# Nanobody mutations against holo-[acyl-carrier-protein] synthase

The target is holo-[acyl-carrier-protein] synthase from Lactobacillales.

Target sequence: MILGHGVDVQSITAVAKVVERQARFPATILTTAEMALYDRKRGKHQNEFLTGRFSAKEAFSKAIGTGMSQGLGWHDLEIVTGESGEPVFVKYPNQEEIRVHVSISHSADTVFTSVILEREDER

Starting nanobody, numbered sequentially: QVQLVESGGGSVQAGGSLRLSCAASGNTVFPLQMGWFRQGPGKEREGVASIRSVNGRTYYTDSVKGRFTISQDNAKNTIYLQMNSLKPEDTAMYFCAGADGGSLNSLNPSKYEYWGRGTQVTVSS

All structures and binding outcomes here are computed, not measured.

## Round 1: Tyr30, Gly32 and Pro59

Tyrosine in place of Phe30 and glycine in place of Leu32 in CDR1, with proline in place of Tyr59 in CDR2, underperform in silico. Neither design is placed reliably on the target, so contacts cannot explain the difference. The starting nanobody remains the current lead.

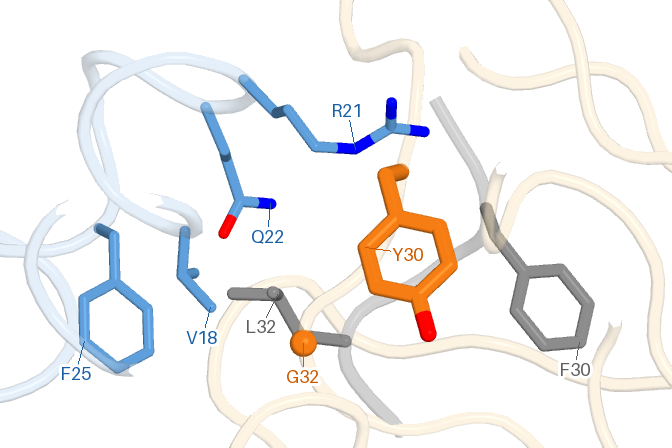
Binder Tyr30 and Gly32 near target Val18, Arg21, Gln22 and Phe25, with old side chains gray, new ones orange and target residues blue. These views use one predicted model apiece and draw its polar contacts as dashes; the discussion ignores those that don't recur across predictions.

## Round 2: Phe54

Phenylalanine in place of Val54 in CDR2 is favored by the calculation. A credible pose emerges, with the ring against target Val18 and the target's own Phe54. The larger side chain probably fills a hydrophobic patch between these helical residues better than valine can. The mutation is kept.

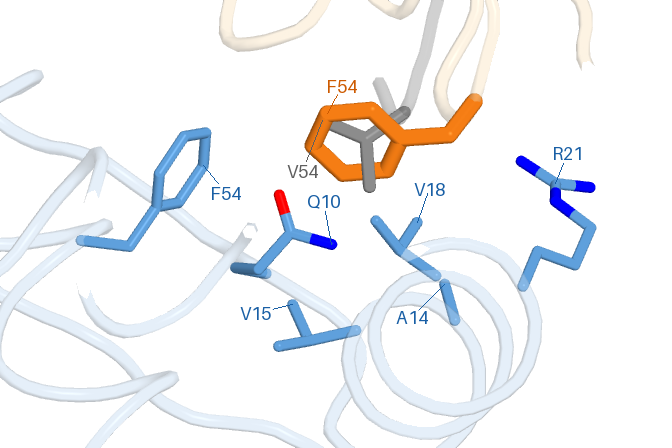
Phenylalanine replacing binder Val54, near target Ala14, Val18 and Phe54.

## Round 3: Glu59

Glutamate in place of Tyr59 gives a poorer predicted binder. The tyrosine only grazes target Glu58, but with glutamate the pose becomes uncertain. Repulsion between neighboring carboxylates is a plausible cause. Tyr59 stays.

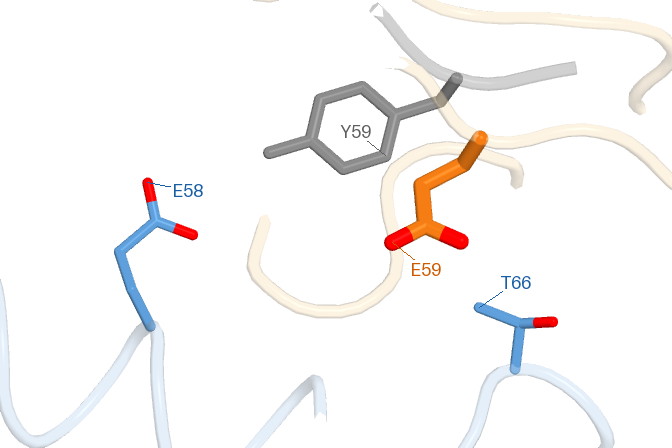
Glutamate replacing binder Tyr59, near target Glu58 and Thr66.

## Round 4: Thr101

The predicted effect of threonine in place of Gly101 in CDR3 is positive. Glycine brushes target Thr28 and Trp74, whereas threonine rests against target Gln22. Its small branched side chain may add contact surface and steady the loop. Thr101 joins the current lead.

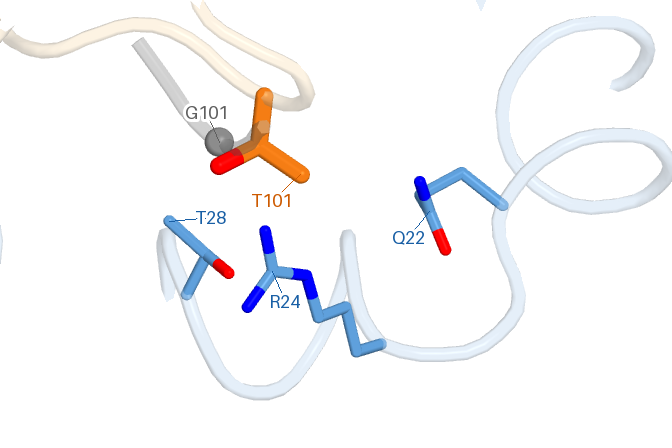
Threonine replacing binder Gly101, near target Gln22, Arg24 and Thr28.

## Round 5: Glu100, Leu102 and Met112

Glutamate in place of Asp100, leucine in place of Gly102 and methionine in place of Tyr112, all in CDR3, together outperform in silico. Binder residue 100 trades a salt bridge with target Arg24 for one with Arg21, and adds hydrogen bonds to target Gln22, one involving backbone. Where Gly102 skims target Thr28 and Trp74, leucine packs against target Phe25 and Phe54 and forms a backbone hydrogen bond with Trp74. Position 112 has no lasting contact either way.

Nearby, binder Leu32 leaves target Phe25 and picks up Arg21, while binder Phe54 gains target Ala14. Added polar pairing and hydrophobic burial could both contribute, but this round cannot separate them. All three mutations are carried forward.

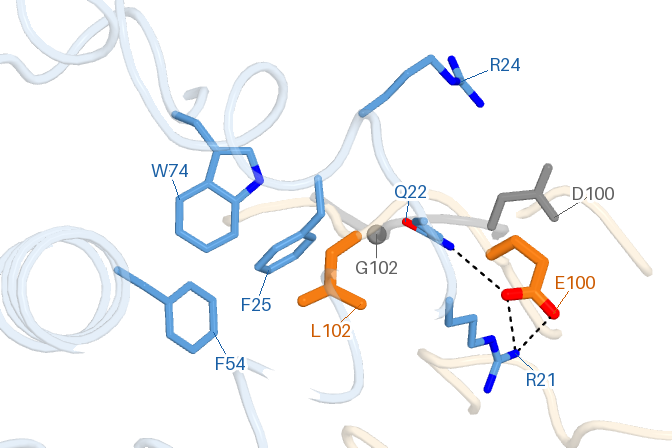
Binder Glu100 and Leu102 near target Arg21, Gln22, Phe25, Phe54 and Trp74.

## Round 6: Trp32, Leu54 and Gln100

Tryptophan in place of Leu32, leucine in place of Phe54 and glutamine in place of Glu100 are strongly disfavored by the calculation. Trp32 swaps target Arg21 for Phe25, and Leu54 swaps target Ala14 for Phe25. Neutral Gln100 loses the salt bridge and hydrogen bonds, making only faint contact with target Gln22. Binder Phe30 also loses its backbone hydrogen bond to Arg21. Losing so much around that arginine may explain the drop, though no single mutation can be blamed. None is kept.

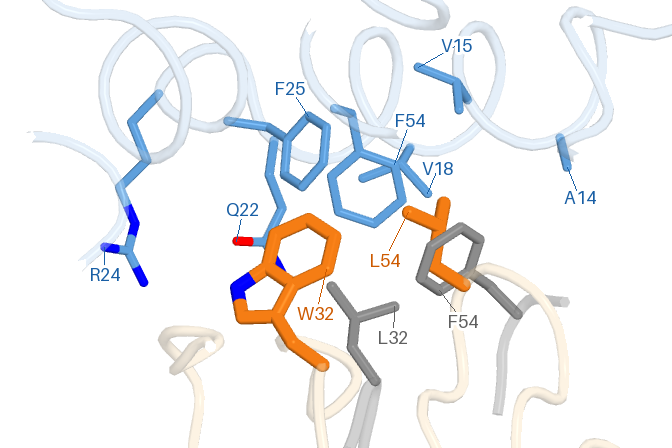
Binder Trp32 and Leu54 near target Val18, Gln22, Phe25 and Phe54.

## Round 7: Asp111

Aspartate in place of Lys111 in CDR3 leaves predicted binding about the same. Neither residue holds a contact with the target, which probably explains why reversing the charge is tolerated. The current lead keeps lysine.

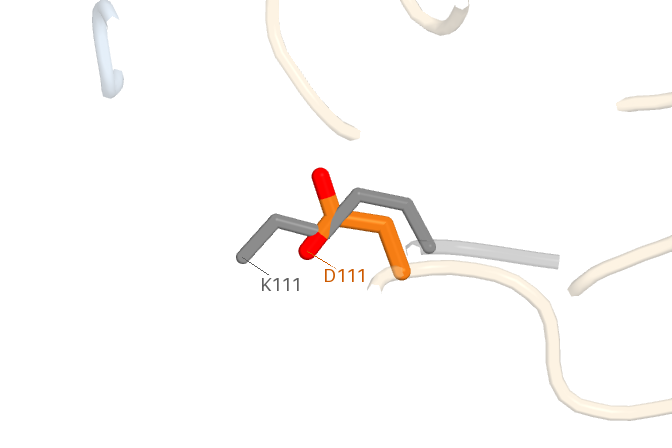
Aspartate replacing binder Lys111, with no target residue near enough to draw.

## Round 8: Pro106

Proline in place of Ser106 in CDR3 is essentially neutral in silico. Neither side chain engages the target consistently. Binder Leu32 loses its packing against target Val18, at no evident cost. Serine is retained.

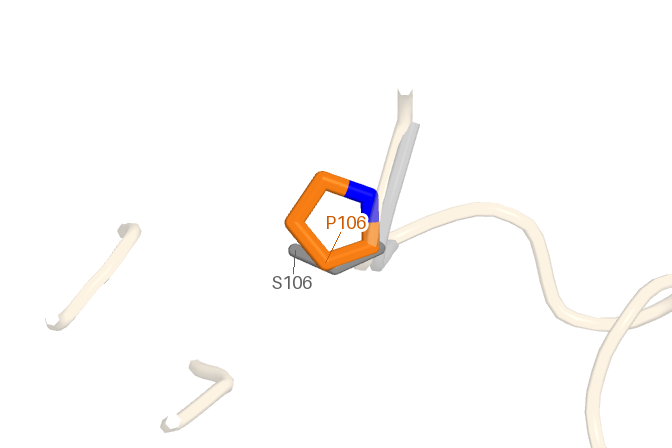
Proline replacing binder Ser106, with no target residue in range.

## Round 9: Glu32, Leu54 and Tyr102

Glutamate in place of Leu32, leucine in place of Phe54 and tyrosine in place of Leu102 make a far poorer predicted binder. Glu32 gives up packing for a salt bridge with target Arg21 and a hydrogen bond to Gln22. Binder Glu100 loses those same interactions, suggesting that the two acids compete, and Phe30 loses its backbone bond to Arg21.

Tyr102 keeps the backbone bond to target Trp74 but no longer packs against target Phe25 and Phe54. Leu54 preserves the old contacts and adds target Val15, so its share of the loss is unclear. The current lead stands.

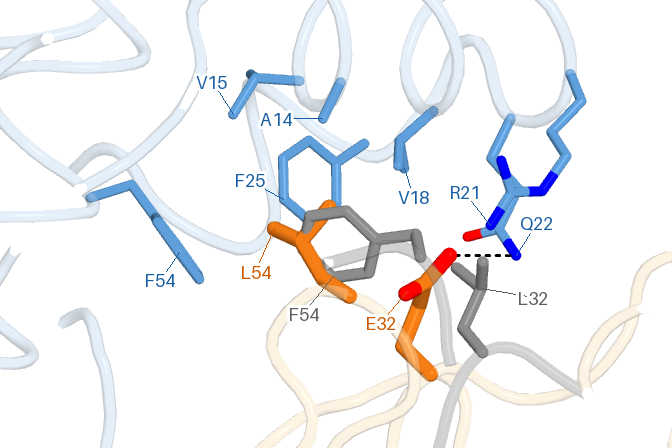
Binder Glu32 and Leu54 near target Val15, Val18, Arg21, Gln22 and Phe54.

## Round 10: Gly54

Glycine in place of Phe54 has a large negative predicted effect. The ring that covers target Ala14, Val18 and Phe54 is gone, and no dependable pose remains. This single mutation supports the binder's Phe54 as a hydrophobic anchor, and the ring stays.

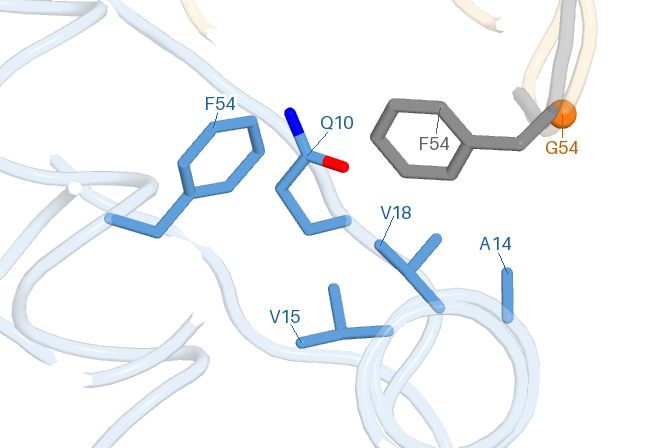
Glycine replacing binder Phe54, overlaid on the earlier pose near target Ala14, Val18 and Phe54.

## Round 11: Asp100

Aspartate in place of Glu100 underperforms in silico. The backbone hydrogen bond with target Gln22 survives, but the other bond to Gln22 and the Arg21 salt bridge do not. The charge is unchanged, so the shorter reach is the likely cause. Binder Thr101 gains a hydrogen bond to target Arg24 and binder Arg57 moves away from the like charge of target Lys62, but these do not compensate. Glu100 is retained.

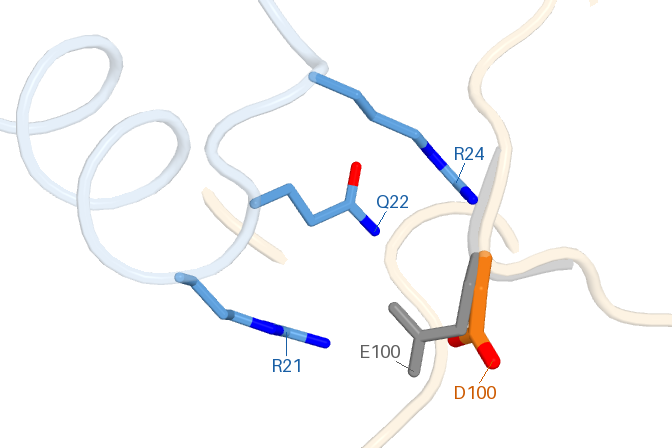
Aspartate replacing binder Glu100, near target Arg21, Gln22 and Arg24.

## Round 12: Lys54, Ser101 and Arg104

The calculation heavily disfavors lysine in place of Phe54, serine in place of Thr101 and arginine in place of Leu104. The variant has no trustworthy pose. In the current lead, Thr101 now only grazes target Thr28, while CDR3's Leu104 nestles against target Ser61, Leu72, Gly73 and Trp74. Putting charges at the two hydrophobic anchors, 54 and 104, probably costs most, though neither is isolated. All three are discarded.

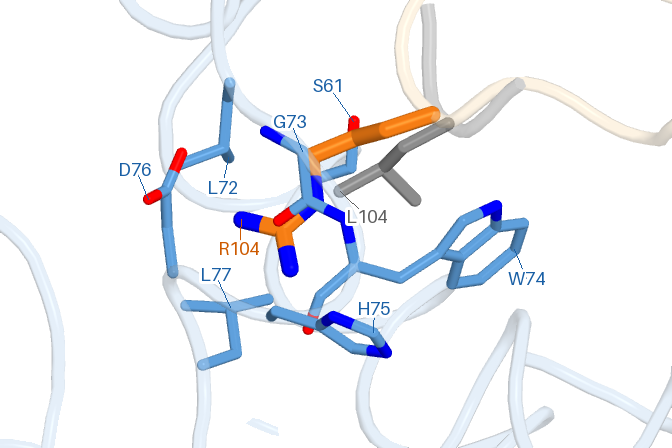
Arginine replacing binder Leu104, overlaid on the earlier pose near target Ser61, Leu72, Gly73 and Trp74.

## Round 13: His59

Histidine in place of Tyr59 makes little predicted difference. Tyrosine's hydrogen bond to target Glu58, present in the current lead, fades to a light touch. Meanwhile binder Thr101 bonds to target Arg24, and binder Arg57 again moves away from target Lys62. Either the lost bond matters little or these shifts offset it. Tyr59 remains.

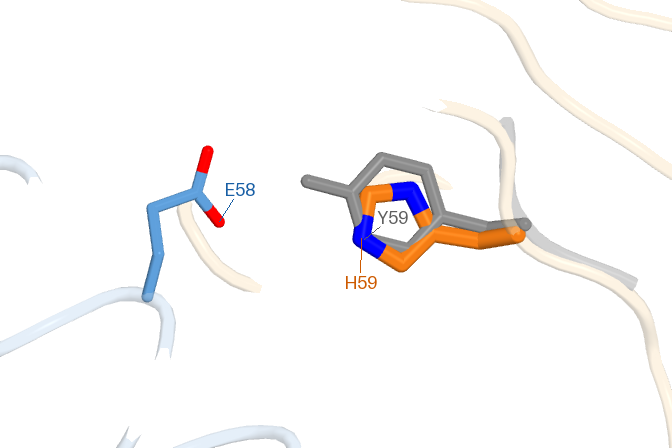
Histidine replacing binder Tyr59, beside target Glu58.

## Round 14: Val54, Asp100 and Ile102

Valine in place of Phe54, aspartate in place of Glu100 and isoleucine in place of Leu102 underperform badly in silico. The nanobody no longer settles convincingly on the target. The first two undo substitutions that are each favored individually, so the result says little about isoleucine. The current lead is unchanged.

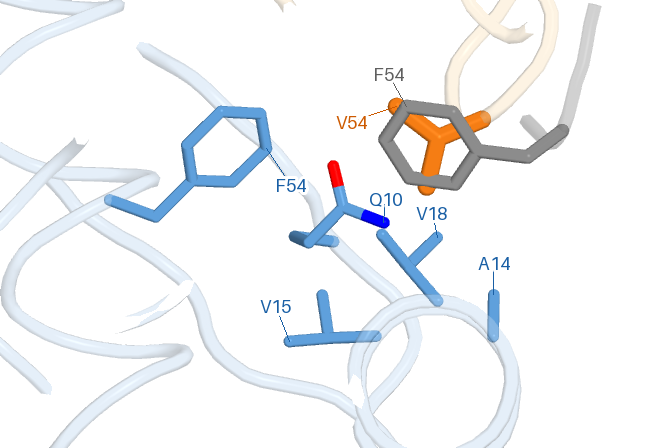
Valine replacing binder Phe54, near target Ala14, Val18 and Phe54.

## Round 15: Gln29, Leu54 and Leu101

With glutamine in place of Val29, leucine in place of Phe54 and leucine in place of Thr101, the predicted effect is sharply negative. In CDR1, Gln29 keeps valine's packing against target Arg21 and adds a hydrogen bond. Leu54 retains the ring's partners and adds target Gln10. Leu101 exchanges a slight touch on target Thr28 for packing against Arg24, and binder Arg52 gains packing against target Glu58. These added contacts do not explain the loss, and the variant is dropped.

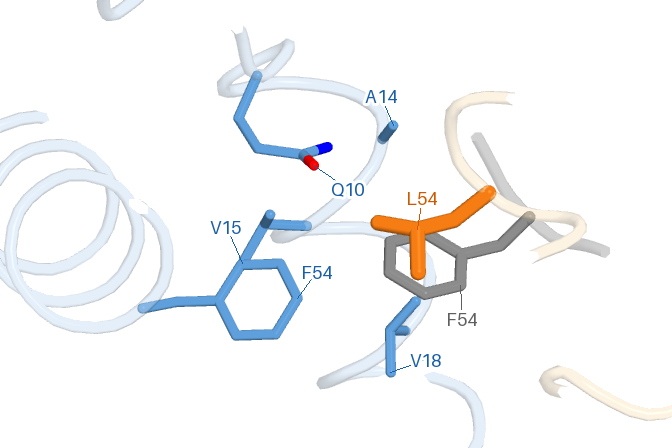
Leucine replacing binder Phe54, near target Gln10, Ala14, Val18 and Phe54.

## The resulting design

The best design comes from round 5 and differs from the start by Phe54, Glu100, Thr101, Leu102 and Met112. It is a far better predicted binder, although its modelled interface is only moderately confident.

Final sequence: QVQLVESGGGSVQAGGSLRLSCAASGNTVFPLQMGWFRQGPGKEREGVASIRSFNGRTYYTDSVKGRFTISQDNAKNTIYLQMNSLKPEDTAMYFCAGAETLSLNSLNPSKMEYWGRGTQVTVSS

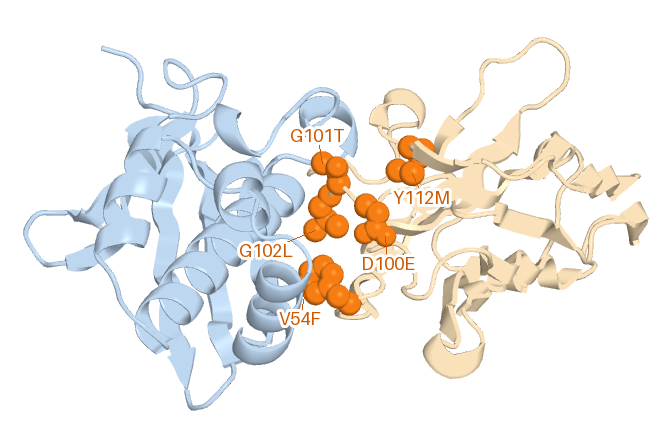
The whole final complex, with the target pale blue, the binder pale orange and side chains that differ from the start as orange spheres.

## What the predictions favor

The predictions favor hydrophobic anchors bordered by well-placed charges. Phenylalanine at binder position 54 covers target Ala14, Val18 and Phe54. Valine and glycine do worse, and every variant with leucine or lysine there fares much worse, though always alongside other mutations. Binder Leu102 against target Phe25 and Phe54, and Leu104 against target Leu72 to Trp74, extend the nonpolar contact, but neither is tested alone.

Around target Arg21 and Gln22, binder position 100 needs the reach of glutamate, supported by Val29, Phe30 and Leu32. Threonine is preferred to glycine at 101. In CDR2, Arg52 and Tyr59 pair with target Glu58, Asn55 with target Gln10, and Arg57 with target Asp8. Histidine is tolerated at 59, and positions 106 and 111 accept the substitutions tried.

The calculations argue against shrinking the ring at binder position 54, shortening Glu100 or placing an acid at 59. More tentatively, they discourage charging the hydrophobic anchors or adding a competing acid at 32.